# Reading a nanobody's interface with a DUF2059 protein

The starting design is a 119-residue nanobody that sits against a mostly helical face of a DUF2059 domain-containing protein from Candidatus Magasanikbacteria. Every structure and outcome here is computed, and none comes from a binding assay.

Target sequence: MLQQPRQFSFLESTIYAMMDEAGLSAMSEETMNQFLPQFVAEAERRIGLAYTALLDEKGAEAFAALFEGDDISPADIQAFLEAHVPKYQTIAQNTLNDFAKEFKTAVAEIE

Starting nanobody: QVQLVESGGGLVQAGGTLKLSCAASGSDSEFDSMAWYRQAPGKQRELVASIFSNGNTNYADSVKGRFTISKDNAENTLYLRMNSLKPEDTAVYYCKAVRIADSRPAFYWGQGTQVTVSS

A model of the two together, with the target as the first chain:
Amino acid sequence: MLQQPRQFSFLESTIYAMMDEAGLSAMSEETMNQFLPQFVAEAERRIGLAYTALLDEKGAEAFAALFEGDDISPADIQAFLEAHVPKYQTIAQNTLNDFAKEFKTAVAEIE
Amino acid sequence: QVQLVESGGGLVQAGGTLKLSCAASGSDSEFDSMAWYRQAPGKQRELVASIFSNGNTNYADSVKGRFTISKDNAENTLYLRMNSLKPEDTAVYYCKAVRIADSRPAFYWGQGTQVTVSS
């Protein structure tokens, strides 16, 4: 699993709020421990893909290299994003908004 | 350890108003979310309102426009102002707080406060 950079320090809270707005807050703690990590991981993957889409091939290789090894540095990831992905916070927010819309539609279809 | 203590429940006539409080103690760190739930006799517990660390709120359709959730961060106290109360609002009201670490939520619950709305 990818380590969460510091700029995503409240991603977990944002995903929980999305689940709550979709009517899933009544789930047990046990069930939420099962699903929340999966939804956070999916959001992280989508955000990473959105960043990679704005990098050239060399930049994408450098970004991927930040996640190699055991000691992933959130500060190094943030510094890379500040240098190479202008408006990365806006990109992450837009990605989360799109994910939230998709999530709401999927939950409504279960009803 | 985290403790949640509800107060402000009671008996009220239909159309009346109550303000519930939930005092949180045992931690100086913020919760990611706080909420009010209620459970009427013979029914499953249901969400009434949520408030998130960014200030956003969410309400059940049955209470929109009548209930207001709010939080006093300085006192670490959650509130629910309930206006235009109806007999169907009769329930035990519970405070819930959520803290998320490593993508795993921990839930904290209060003991509940009874709200009874008579016709």

Numbering runs sequentially along each chain, without an antibody scheme. The binder's CDR1 meets target S13 and Y16, CDR2 covers target A17 and D20, and framework Y37 hydrogen-bonds to target S25. CDR3 lies across target Y16, M32, L36 and V40, between the acidic E12 and E29.

Each mutant is built on, and compared with, the working design: the strongest in the prediction up to that point. Replacements are always in the binder.

## 1. F52Y+D102E+S103G

Q: F52 rests on target A17 and D20. D102 grazes target E12, while S103 hydrogen-bonds to it and touches target P37 and V40. How does F52Y+D102E+S103G fare?

A: It comes out behind in the prediction, with no reliable pose. Glycine may cost side-chain contacts and loosen CDR3, though three simultaneous replacements leave the cause open.

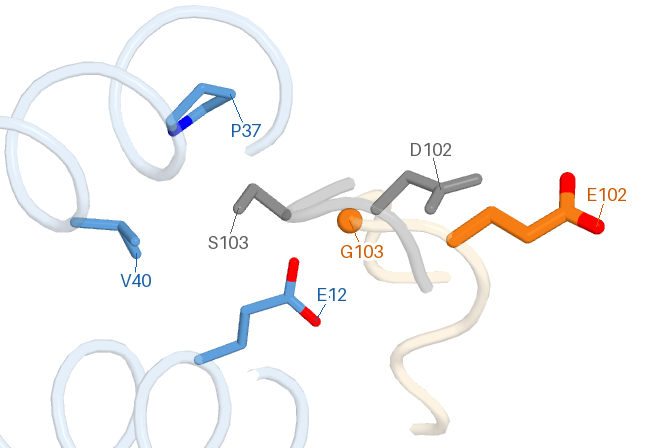
S103G and D102E near target E12, P37 and V40, with old side chains gray, new ones orange and target residues blue. The close-ups each come from a single predicted structure, whose polar contacts are dashed; only those that persist from model to model count as bonds in the text.

## 2. S33N+N58F+D102F

Q: S33 lies against target Y16, N58 hydrogen-bonds to target D20, and D102 skims target E12. What comes of S33N+N58F+D102F?

A: The mutant falls far behind, and its placement is uncertain. Phenylalanine cannot supply N58's hydrogen bonds, and asparagine may crowd target Y16.

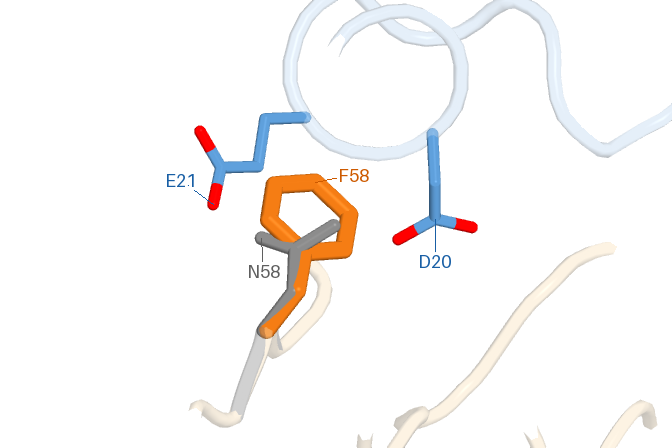
N58F, overlaid on the earlier pose, beside target D20 and E21.

## 3. S33T+A101S+F107Y

Q: S33 touches target Y16, A101 brushes target E12, and F107 lies on target E29 and M32. Does S33T+A101S+F107Y help?

A: This one trails the working design and has no dependable pose. Position 33 may have little room for a larger side chain, but that is a guess.

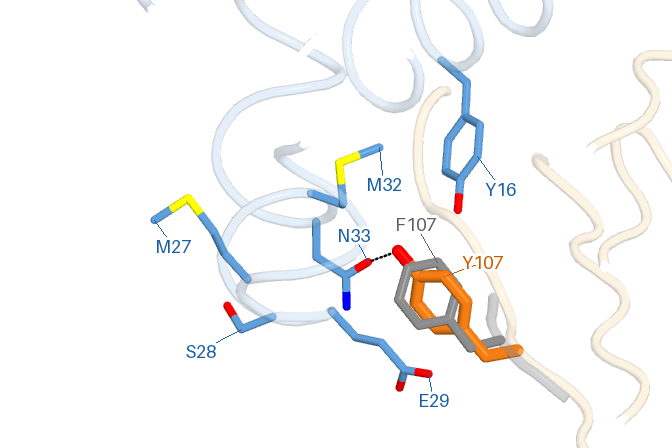
F107Y among target Y16, M27, S28, E29, M32 and N33.

## 4. F52Y+S53R

Q: In CDR2, F52 covers target A17 and D20, and S53 only just reaches target S13. What does F52Y+S53R do?

A: It comes out ahead and becomes the working design. Y52 keeps the old ring's contacts, reaches target E21 and hydrogen-bonds to target D20, while R53 leans on target F10. These gains apparently outweigh hydrogen bonds lost from binder Y37 and K96 to target S25, and from binder N58 to target D20. F52Y also appeared in mutant 1, so its companions matter.

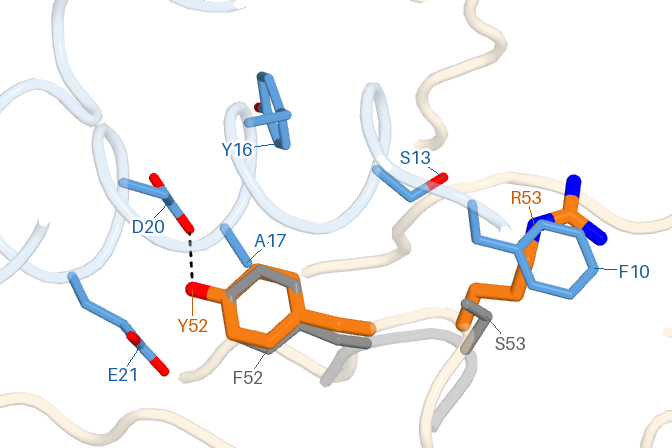
F52Y and S53R with target F10, S13, Y16, A17, D20 and E21.

## 5. S50T+T57S+D102S

Q: S50 hydrogen-bonds to target D20, while T57 and D102 lightly touch target E21 and E12, respectively. Where does S50T+T57S+D102S land?

A: Behind the working design. T50 only grazes target D20, S57 makes no lasting contact, and S102 stays marginal. Binder S33 and N58 also lose contact with target Y16 and E21. Threonine's extra methyl may turn the hydroxyl away from its partner.

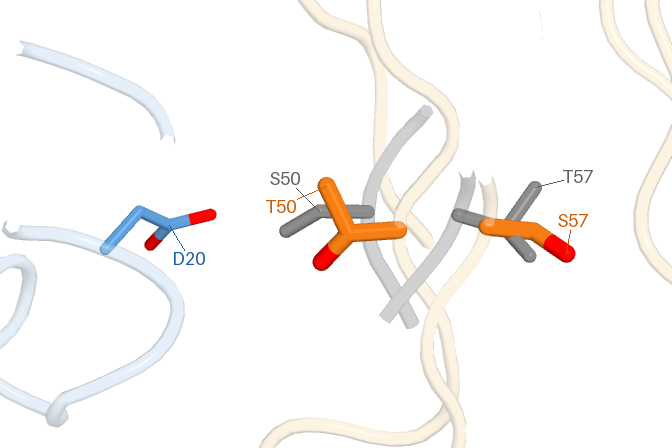
S50T and T57S, shown with target D20.

## 6. S33N+I100D

Q: S33 sits against target Y16, and I100 nestles among target E12, Y16 and L36. How does the prediction treat S33N+I100D?

A: It puts the mutant far behind, without a trustworthy pose. Aspartate would bring negative charge to a greasy patch beside target E12, a likely penalty, though S33N may contribute.

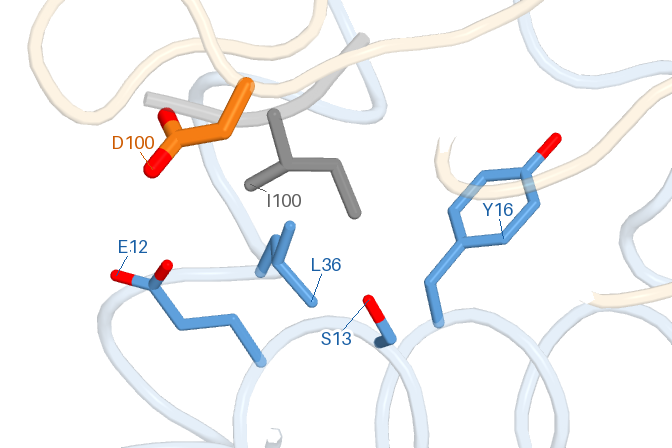
I100D, overlaid on the earlier pose, among target E12, S13, Y16 and L36.

## 7. R53N+I100V+P105E

Q: R53 meets target F10, and I100 meets target E12, Y16 and L36. P105 covers target M32, N33 and L36, with a backbone hydrogen bond to that asparagine. What follows from R53N+I100V+P105E?

A: The mutant drops far behind, and no clear binding mode emerges. Shortening positions 53 and 100 probably removes packing, while glutamate seems ill suited to target M32 and L36.

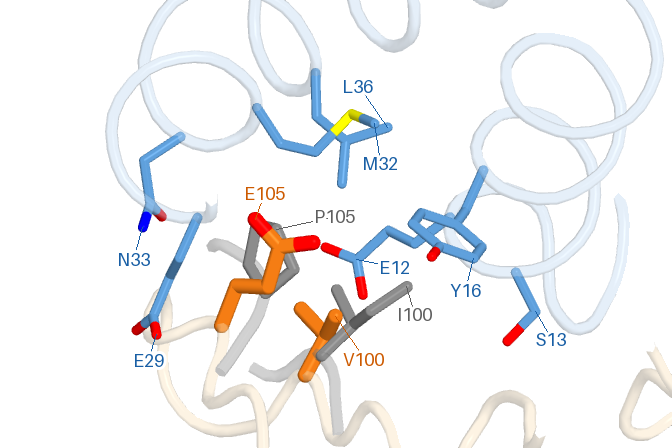
I100V and P105E, overlaid on the earlier pose, near target E12, Y16, M32, N33 and L36.

## 8. N56T+S103V+P105A

Q: N56 has no regular partner, S103 hydrogen-bonds to target E12 and touches target P37, and P105 lies over target M32, N33 and L36. What about N56T+S103V+P105A?

A: The prediction places it ahead, so all three replacements carry forward. V103 trades a side-chain hydrogen bond for packing against target E12, L36, P37 and V40, keeping the backbone bond to E12. A105 retains only its backbone bond to target N33, which binder R104 stops touching, and T56 brushes target E21. Valine's fit to the nonpolar patch is the likeliest gain, though it is not tested alone.

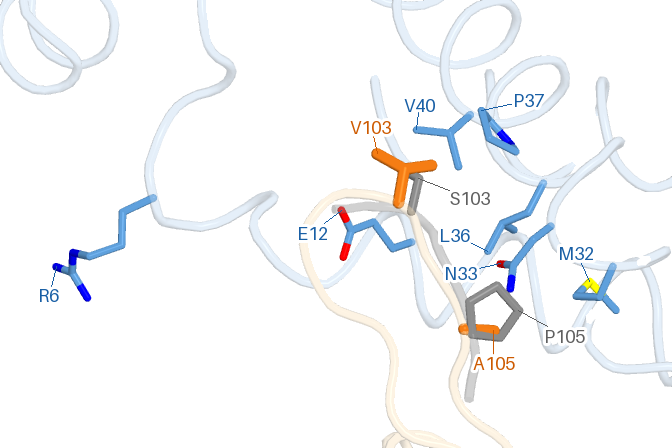
S103V and P105A with target E12, M32, N33, L36, P37 and V40.

## 9. S50T+D102E+A106G

Q: S50 hydrogen-bonds to target D20, whereas D102 and A106 merely skim target E12 and E29. What is the effect of S50T+D102E+A106G?

A: It finishes far behind, with its pose unresolved. Threonine may disturb the bond to target D20, as in mutant 5, and glycine could make CDR3 floppier.

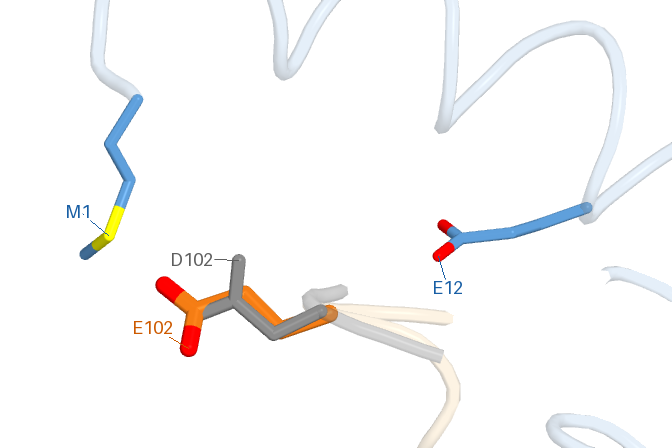
D102E near target M1 and E12.

## 10. F31L+A101R+A106T

Q: F31 has no consistent target contact, and A101 and A106 graze target E12 and E29. How does F31L+A101R+A106T compare?

A: It moves ahead and takes over as the working design. The contacts don't explain why: L31 still has no steady partner, and R101 and T106 remain peripheral. Arginine's positive charge may suit this acidic face.

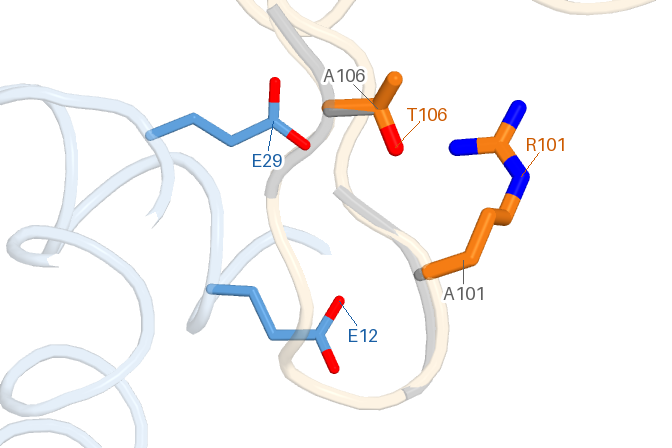
A101R and A106T beside target E12 and E29.

## 11. D32L+T106I

Q: D32 rests against target S13, and T106 just touches target E29. What happens with D32L+T106I?

A: The pair comes out behind. L32 reaches target Y16 as well as S13, and I106 stays marginal. Binder S33 loses target Y16, and binder Y37 and L47 lose their contacts with target S25, although binder K96 regains its bond there. Leucine may shift the nanobody's seating.

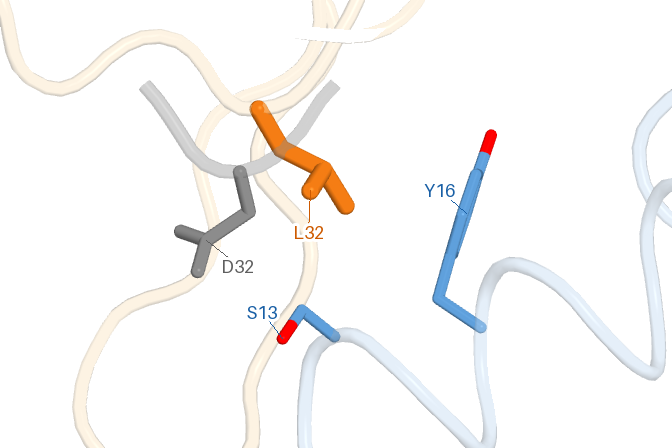
D32L with target S13 and Y16.

## 12. Y52Q+V103T+F107Y

Q: Y52 spans target A17, D20 and E21; V103 meets target E12, L36, P37 and V40; and F107 lies on target Y16, S28, E29 and M32. Where does Y52Q+V103T+F107Y end up?

A: Roughly level, so the working design stays. Q52 still hydrogen-bonds to target D20 but loses E21, and T103 loses target L36. Y107 gives up target Y16 and M32 but bonds to the backbone of target M27. Binder N58 and K96 gain bonds to the target backbone too, so polar gains may offset lost packing.

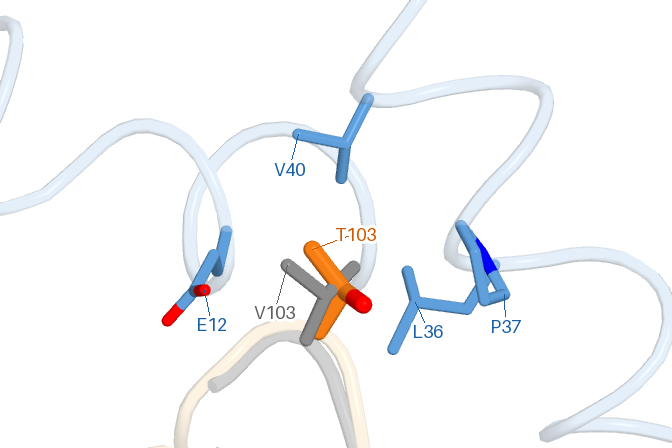
V103T against target E12, L36, P37 and V40.

## 13. Y52N+N58Y+F107E

Q: Y52 hydrogen-bonds to target D20, N58 touches target E21, and F107 covers target Y16, S28, E29 and M32. What does the prediction make of Y52N+N58Y+F107E?

A: The mutant lands far behind and cannot be placed with confidence. Asparagine may be too short at 52 and tyrosine too bulky at 58, while E107 would put like charge beside target E29.

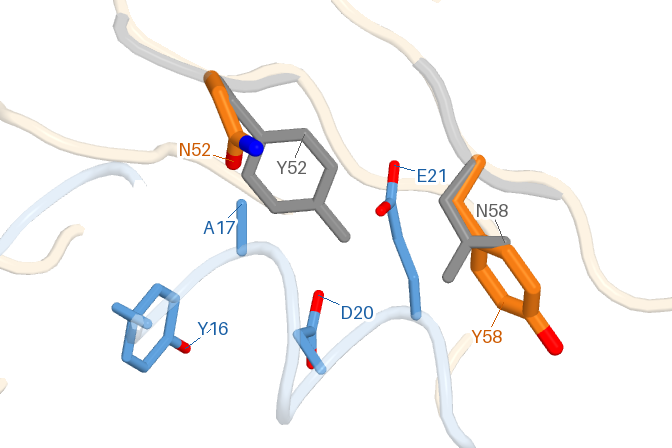
Y52N and N58Y, overlaid on the earlier pose, near target Y16, A17, D20 and E21.

## 14. D102N+V103G+A105F

Q: D102 skims target E12, V103 sits against target E12, L36, P37 and V40, and A105's backbone bonds to target N33. How does D102N+V103G+A105F do?

A: It ends far behind. F105 adds packing with target Y16, M32, N33 and L36, but G103 loses its backbone bond and only grazes target E12 and L36. N102 has no steady partner, and contacts around target S13 and S25 rearrange. The new ring apparently cannot make up for the missing valine, and may itself displace the loop.

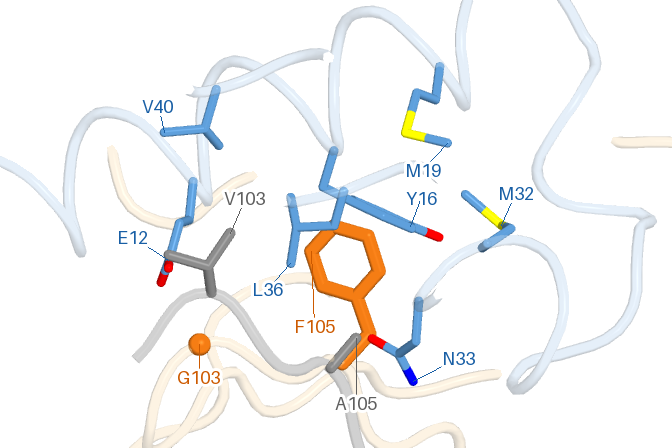
A105F and V103G with target E12, Y16, M32, N33, L36 and V40.

## 15. V98R+I100S+A105W

Q: V98 and I100 both lean on target Y16, I100 also meets target E12 and L36, and A105 bonds to target N33. What results from V98R+I100S+A105W?

A: Far behind is the verdict, with no credible pose. Serine would strip away nonpolar contact, and arginine and tryptophan may overfill the space around target Y16.

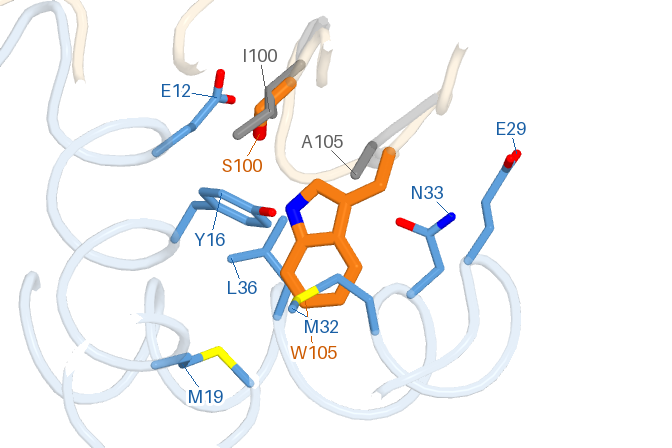
A105W and I100S, overlaid on the earlier pose, among target E12, Y16, M32, N33 and L36.

## 16. S50K+A105N

Q: S50 hydrogen-bonds to target D20, and A105's backbone does the same to target N33. How does S50K+A105N turn out?

A: It slips far behind, its position on the target unclear. Lysine complements target D20 in charge but may be too long, and asparagine may sit poorly by target M32 and L36.

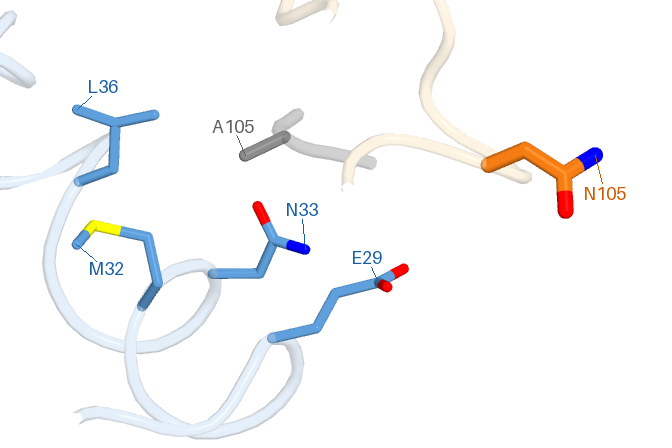
A105N, overlaid on the earlier pose, near target E29, M32, N33 and L36.

## 17. I100T+D102E+T106Y

Q: I100 contacts target E12, Y16 and L36, while D102 and T106 brush target E12 and E29. What does I100T+D102E+T106Y bring?

A: The mutant comes out behind. T100 and the backbone of E102 hydrogen-bond to target E12, but T100 loses target L36, and Y106 stays peripheral. Binder S33, L47 and S50 lose their holds on target Y16, S25 and D20. The new bonds seem not to repay these losses.

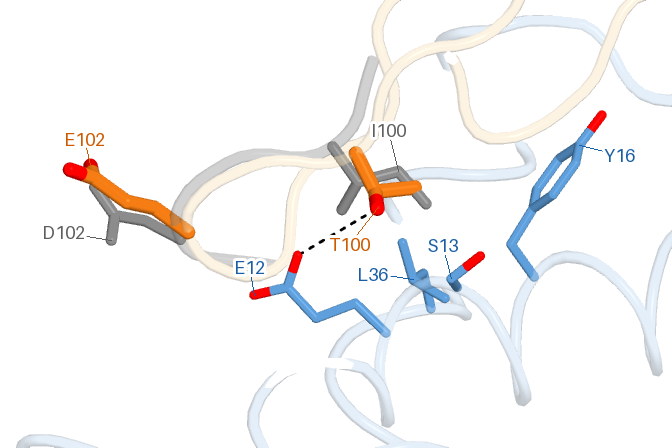
I100T and D102E with target E12, S13, Y16 and L36.

## The final design

The best overall is mutant 10, which carries F31L+F52Y+S53R+N56T+A101R+S103V+P105A+A106T. It comes out far ahead of the start in the prediction, with a confidently modelled interface.

Final nanobody: QVQLVESGGGLVQAGGTLKLSCAASGSDSELDSMAWYRQAPGKQRELVASIYRNGTTNYADSVKGRFTISKDNAENTLYLRMNSLKPEDTAVYYCKAVRIRDVRATFYWGQGTQVTVSS

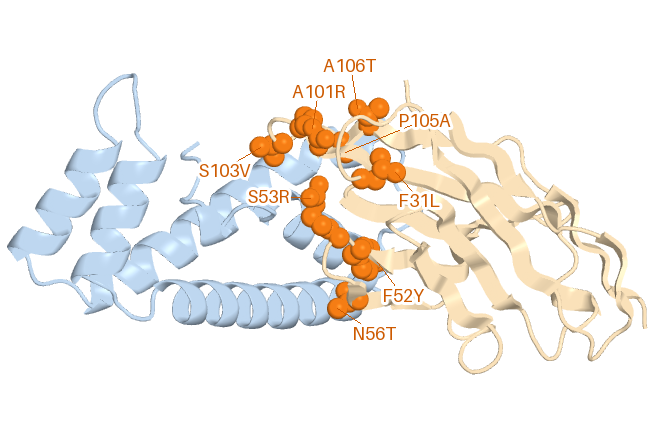
The final complex, with the target pale blue, the binder pale orange and side chains that differ from the start as orange spheres.

## What this target wants

The predictions favor nonpolar CDR3 side chains over target Y16, M32, L36, P37 and V40: binder V98, I100, V103 and F107. Backbone hydrogen bonds from binder 103, 105 and 107 to target E12, N33 and E29 anchor the loop, and alanine suffices at 105.

At target D20, they favor a small hydroxyl at binder 50 and a longer hydrogen-bond donor at 52: tyrosine, or glutamine in a mutant that draws level. Binder R53 reaches target F10 and S13, binder S33 and K96 meet target Y16, and framework Y37 and L47 hold target S25.

Since replacements always come in groups, the cautions are inferences. The predictions disfavor enlarging binder 33 or 50, aromatics at 58, anything smaller or more polar at 100, glycine at 103, and bulky or polar residues at 105. They also disfavor new acidic side chains at 100 or 107, next to the target's own glutamates.